Reading a minibinder interface on an SGNH hydrolase-type esterase

The binder covers a stretch of helices and neighboring loops on an SGNH hydrolase-type esterase domain-containing protein, where charged side chains surround hydrophobic ones. All structures and outcomes here are model predictions, not laboratory measurements.

Target sequence: MLMKIRRSCFPGVTVTMLLLVFHTANGQQTNWDSTARPDVYAPRVGLMKTFRHSRKDIVFLGNSITFWAEWSEFLENRHVKNRGIPGDNSFGVLERLGEVTNGKPAKIFVMIGINDLARNIPAEILLKNFQRIVRRIKTESPDTRIYLQTLLPTNDSFHKMTNHCNKDAVIRDVNLGLDQLAKDEKVSFVDLYSHFADEKGKLKKELTWDGVHLTAEGYLLWAAVLKRGKYLR

Starting binder, 80 residues: MIDFDKLSKSEKLREQDRQFEAAIQKAQQAFDELRKEGGEDDDDEEQAEFVVFVFKRIDDDDPDADFEAYYEEWRKSKKK

Co-folded model of the target and the binder:
């Protein structure tokens, strides 16, 4: 979607604006910040760098929703590796992606973006970051099968996670864009959203405990979708 | 400046990633400063719209992106 940005850096962008010697004029707190990371980011990445890699690995890459699952035990496969970081967003995944791609894994399942949306990162920027993730994996680990998983619905009836649970329309827009991106990039698309949503488009109450994070039933459904789709074989 | 054409494909993508993130920050800064110069209140939704507007229009042959021109074009597109 974005225009091709090719050849040489963005020198005109940098020079033009820096010469105006602008400083922060006010204390607006609501601007999204592509460099922000959760407190646990650096220690989690540090731990991940100590792990051995295998070309047989099936990597689940994402945020807290990925983090909370005991994937290798749950899927009964020692090659399934957890690369979830609570609070992470698509910029954070890009920054640490080399740790995953250096291992040349067999498969990478990506679920990221609800924290982006909760911080008001535009859907178009999030979708561009998905494209960047896919292209980095293809280049750094060309034999890896890539699976783009939809964002899940949320449920605001728990009165928790307010900034995550007020994004229904933009979640659907991102999921449409993910479907198209998967087609354009010739990678796999995994529709979880339609299985997790009730008739009002809300995360089914039995699948969540705060409107965002999953119960055991939620993880069982996730595994069932993956097995039915043959994505794990 | 690094000679981009001599980079490996992986190095090119990582450099493009760094440039993209830097450009986001510069576009946000430009919006805030141009908005202040025009005497208008800050608006986070409009800042995000402007950033998206810019990135839809950046040409790979335009190393001297003119955020002031993009801001004026965006502002005109908001009028009815």

Each step makes swaps in the binder and compares the result with the parent sequence, the best design so far.

1. True or false: would D to N at position 44, with A to G at 65, raise affinity? False; predicted affinity stays level, and the parent stands. The pose shifts, and position 44, on the second helix, trades a hydrogen bond to target T30 for contact with target Q29. Loop position 65 has no steady contact either way.

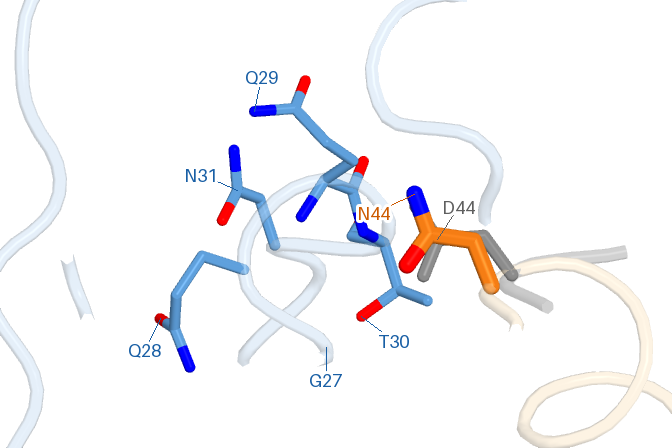
D to N at position 44 near target Q29, T30 and N31, with the old side chain gray, the new one orange and target residues blue. Dashes in these pictures mark polar contacts in a single prediction; the description keeps to bonds found in a majority of the models.

2. Is Q to S at position 16, with E to K at 21, better, worse or equivalent? Better, by prediction, and both swaps carry forward. On the first helix, binder S16 gains hydrogen bonding to target R132 as the pose shifts. Binder K21 gives up a salt bridge to R132 and lies against target S34 and T35, near the like-charged R37. The new bonding may outweigh that loss.

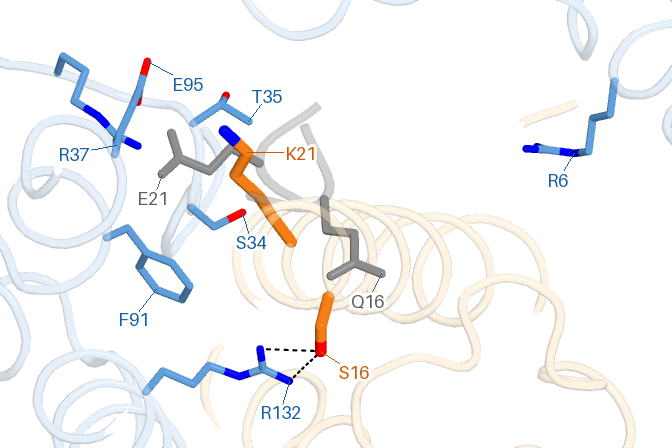
E to K at position 21 and Q to S at 16, with target S34, T35, R37 and R132.

3. Does K to E at position 21, with F to M at 55, make binding tighter? No, modelled binding is essentially unchanged, so the parent stays. Binder E21 hydrogen-bonds to target S34, while M55, on the second helix, rests against target I125. Position 21 seems to accept either charge.

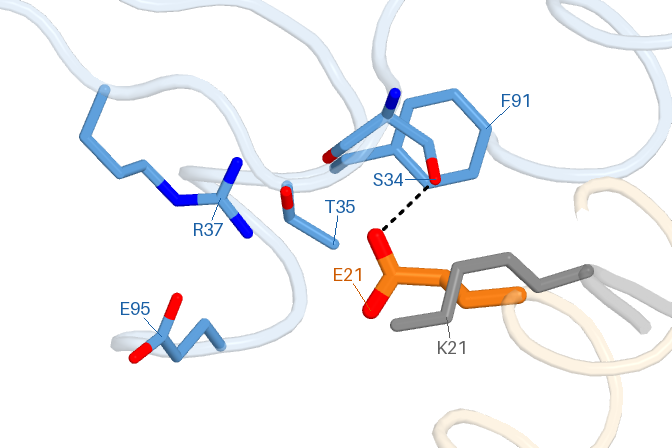
K to E at position 21, with target S34, R37 and F91.

4. Could V to F at position 51, with F to Y at 55, boost binding? No, predicted binding falls sharply, and both are dropped. Binder V51 normally nestles against target W32 and I125, where a ring may not fit. The variant has no reliable pose, so this is conjecture.

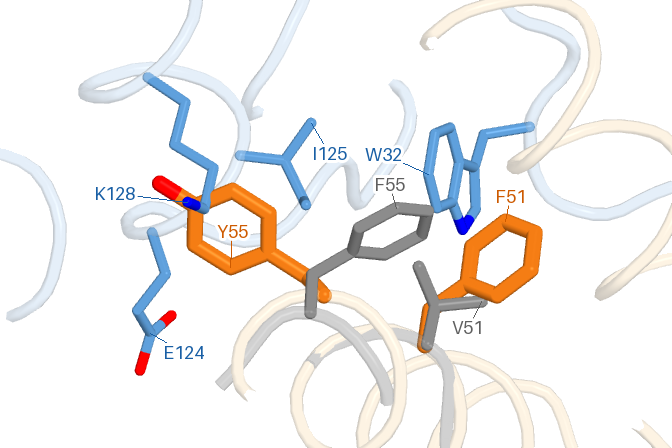
V to F at position 51 and F to Y at 55, laid onto the earlier pose near target W32, I125 and K128.

5. True or false: would R to D at position 14, with D to P at 44, raise affinity? True, predicted affinity rises, and both join the parent sequence. Binder R14 pairs with target E140 but crowds the positive R136; D14 forms a salt bridge with R136 instead, plausibly relieving repulsion. Binder P44 moves from target N31 to T30, and its share is unknown.

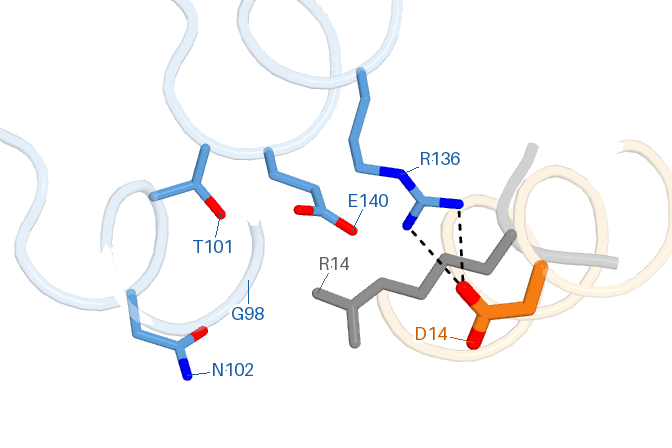
R to D at position 14, with target R136 and E140.

6. Is L to Q at position 13, with D to Q at 60, better, worse or equivalent? Much worse, as modelled; the parent stands. Binder Q13 still touches target R136 and T139, but trades a backbone hydrogen bond with R136 for a bond to T139. Neutralizing loop position 60 removes salt bridges to target K128 and R132, a likely cost.

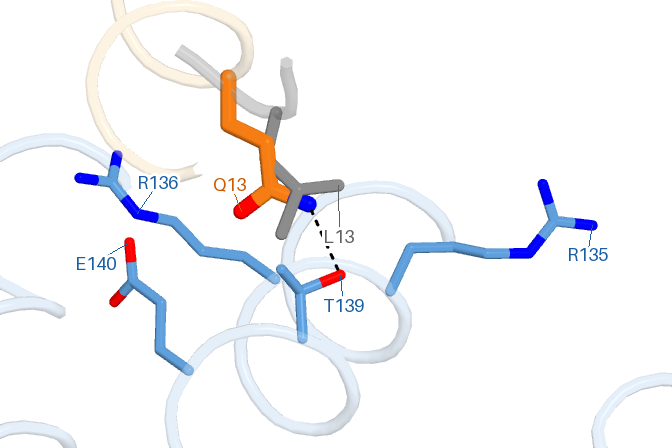
L to Q at position 13, with target R136 and T139.

7. Does F to E at position 20, with F to V at 55, make binding tighter? No, predicted binding is far weaker, and neither is kept. Binder E20 gains salt bridges to target K128 and R132 but leaves I125, while binder D60 loses those same charged partners. V55 still reaches I125. Added charge apparently cannot make up for the lost hydrophobic bulk.

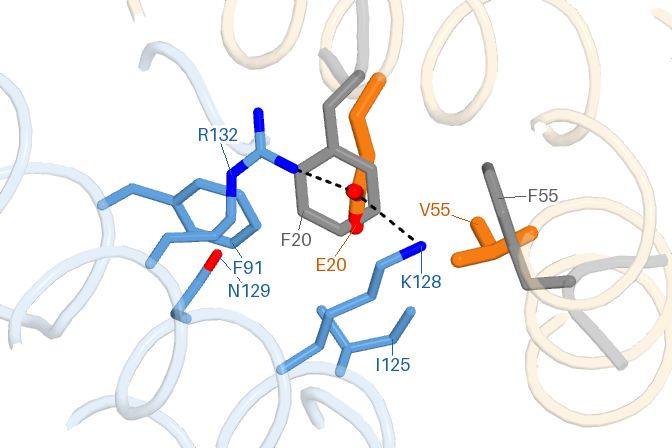
F to E at position 20 and F to V at 55, with target I125, K128 and R132.

8. Could F to Y at position 20, with F to Q at 55, boost binding? No, predicted binding drops steeply, leaving the parent in place. In a shifted pose, binder Y20 hydrogen-bonds to target N129 but leaves I125, which polar Q55 now meets. Binder D60 again loses its salt bridges. The patch around I125 seems to prefer nonpolar partners.

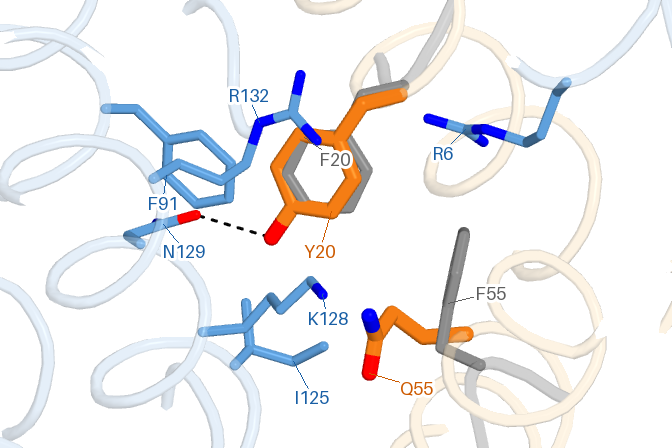
F to Y at position 20 and F to Q at 55 near target I125 and N129, with the old binder laid onto the new pose.

9. True or false: would S to N at position 10, with D to N at 17, raise affinity? False; computed affinity falls a long way, and both are discarded. Binder N10 loses the serine's hydrogen bond to target E140. N17 still touches target L94 but, being neutral, forfeits salt bridges to R132 and R136. Either loss could matter.

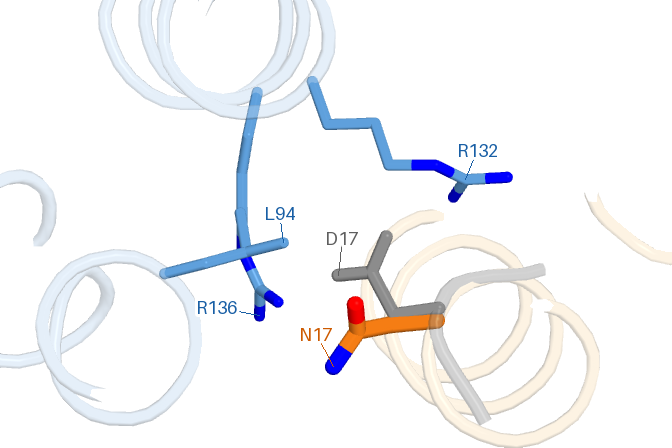
D to N at position 17, with target L94, R132 and R136.

10. Is D to N at position 32, with K to L at 56, better, worse or equivalent? Worse, by prediction, so the parent stays. Binder D32 and K56 only graze target N31 and E124, respectively, and their replacements make no steady contact. Such faint contacts hardly explain the decline.

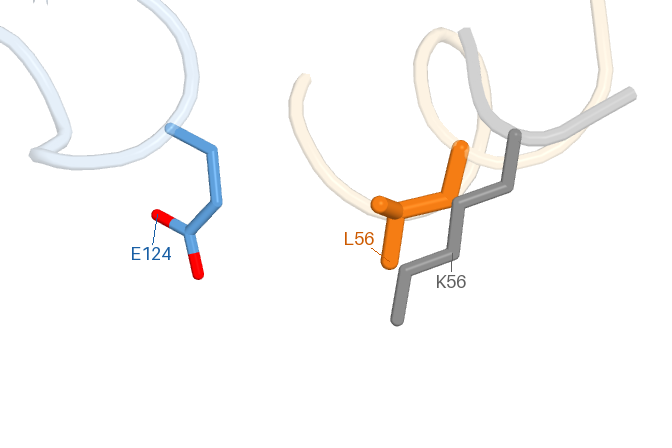
K to L at position 56, with target E124.

11. Does L to G at position 13, with V to H at 52, make binding tighter? No, modelled binding is much weaker, and neither carries forward. Glycine gives up the leucine's hold on target R136 and T139 and may loosen the first helix. As the pose shifts, binder H52 keeps target E124 but loses P122.

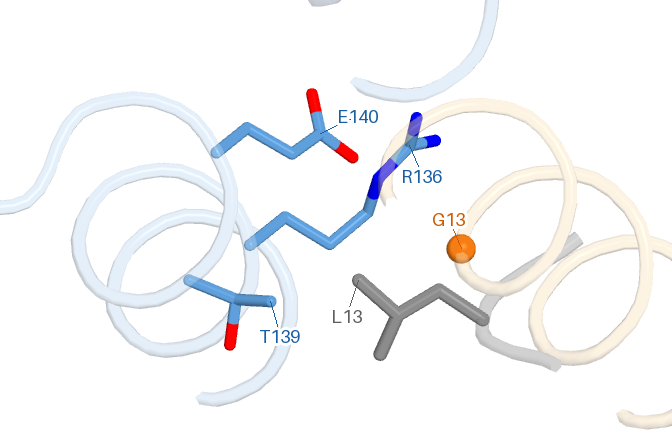
L to G at position 13, with target R136, T139 and E140.

12. Could K to Q at position 9, with D to E at 60, boost binding? No, predicted binding declines, and the parent stands. Binder Q9 still touches target T139, but in the shifted pose E60 loses the aspartate's links to target K128 and R132. Negative charge alone seems insufficient; its placement may matter too.

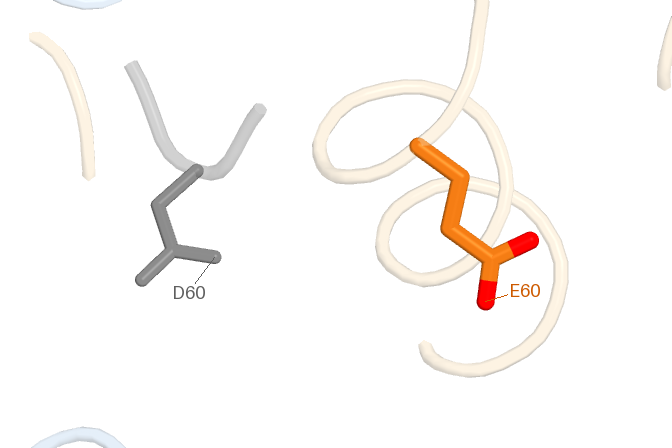
D to E at position 60, with the old binder laid onto the new pose and no target residue near enough to draw.

13. True or false: would K to P at position 9, with A to S at 48, raise affinity? True, predicted affinity goes up, and both are kept. Binder P9 only brushes target T139. On the second helix, S48 turns a glancing contact into hydrogen bonds with target W32 and the N120 backbone, and sits against P122. The small hydroxyl is a plausible contributor.

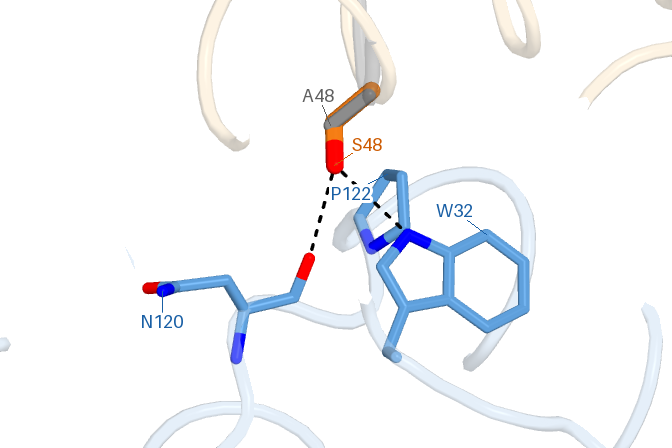
A to S at position 48 near target W32, N120 and P122, with the old binder laid onto the new pose.

14. Is L to F at position 13, with K to E at 21, better, worse or equivalent? Worse, as computed, and both are dropped. Binder F13 reaches target R135 but loses the backbone hydrogen bond with R136. E21 bonds to target S34, as in step 3, where it seemed harmless, so suspicion falls on the bulky ring.

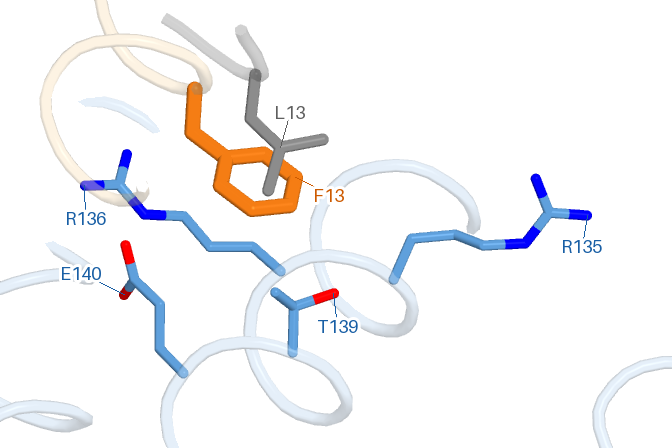
L to F at position 13, with target R135, R136 and T139.

15. Does D to N at position 32, with F to M at 55, make binding tighter? No, predicted binding is about the same, and the parent remains. Binder N32 has no steady contact, while M55 keeps target I125, although binder F20 and V51 lose it. Methionine again looks an adequate substitute, and the loss in step 10 now points toward position 56.

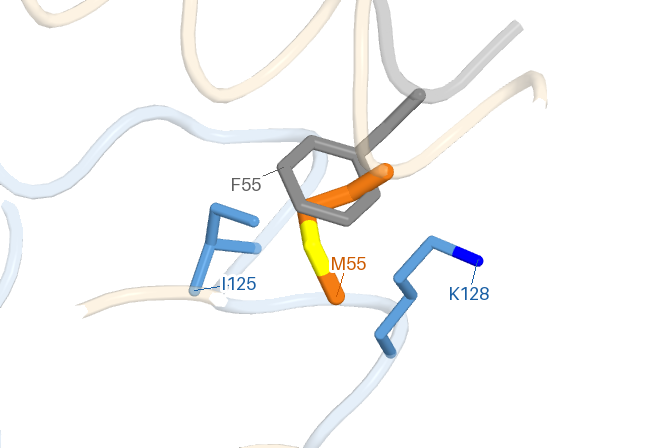
F to M at position 55, with target I125 and K128.

16. Could P to T at position 44, with V to H at 52, boost binding? No, predicted binding weakens greatly, and neither is kept. The pose shifts, yet binder T44 still touches target N31, and H52 touches target P122 and E124, so these contacts explain little. H52 also appears in the steep loss of step 11, suggesting a poor fit.

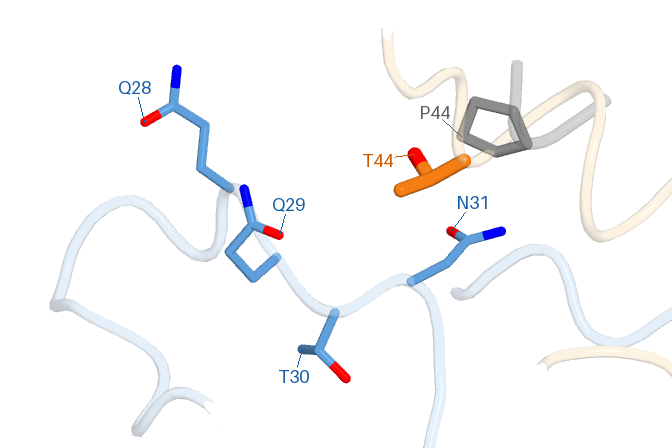
P to T at position 44, with target T30 and N31.

17. True or false: would Q to L at position 19, with D to V at 42, raise affinity? True, predicted affinity increases, and both carry forward. Neither new residue, on the first helix and in a loop respectively, steadily touches the target. The effect may be indirect: the pose shifts, and binder Q28, Q47 and F55 gain contacts with target W32, N31 and K128, in that order.

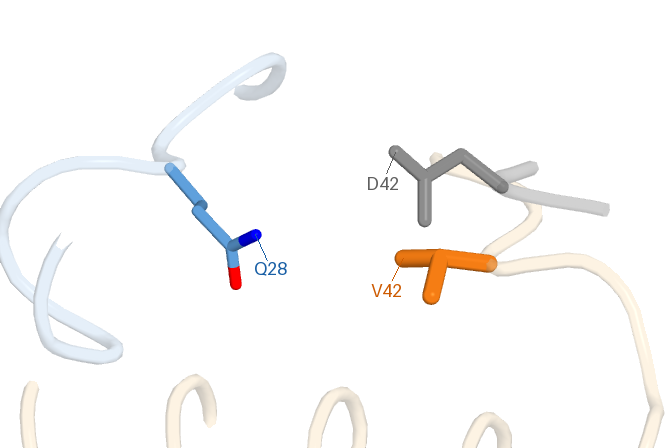
D to V at position 42, with target Q28.

The best design overall combines the swaps from steps 2, 5, 13 and 17. It has a confidently modelled interface and is predicted to bind far better than the start.

Final binder: MIDFDKLSPSEKLDESDRLFKAAIQKAQQAFDELRKEGGEDVDPEEQSEFVVFVFKRIDDDDPDADFEAYYEEWRKSKKK

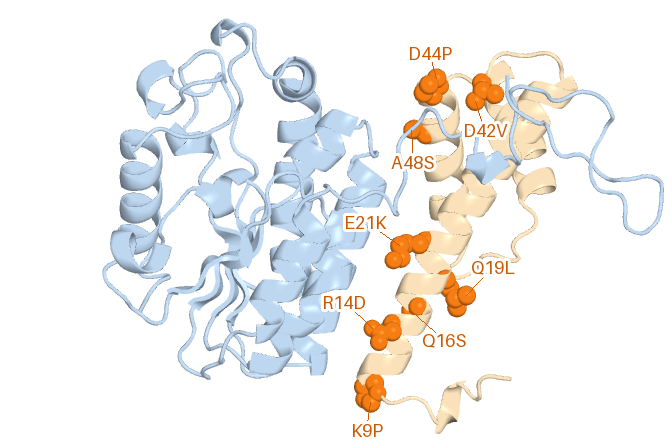
The whole final complex, with the target pale blue, the binder pale orange and side chains that differ from the start as orange spheres.

Since the swaps come in pairs, lessons about single positions are inferences. Facing target K128, R132 and R136, the predictions favor aspartates at binder positions 14, 17 and 60. They favor nonpolar side chains across target W32, F91, P122 and I125: F20, I24, V51, V52, and F or M at 55, with L13 farther along against target R136 and T139. Small serines suit positions 10, 16 and 48, bonding to target E140, R132 and the loop around W32, respectively, while position 21 tolerates either charge.

The predictions argue against neutralizing the aspartates at 17 or 60, lengthening D60, replacing L13 with Q, G or F, making 20 or 55 polar, and putting rings at 51 or 52.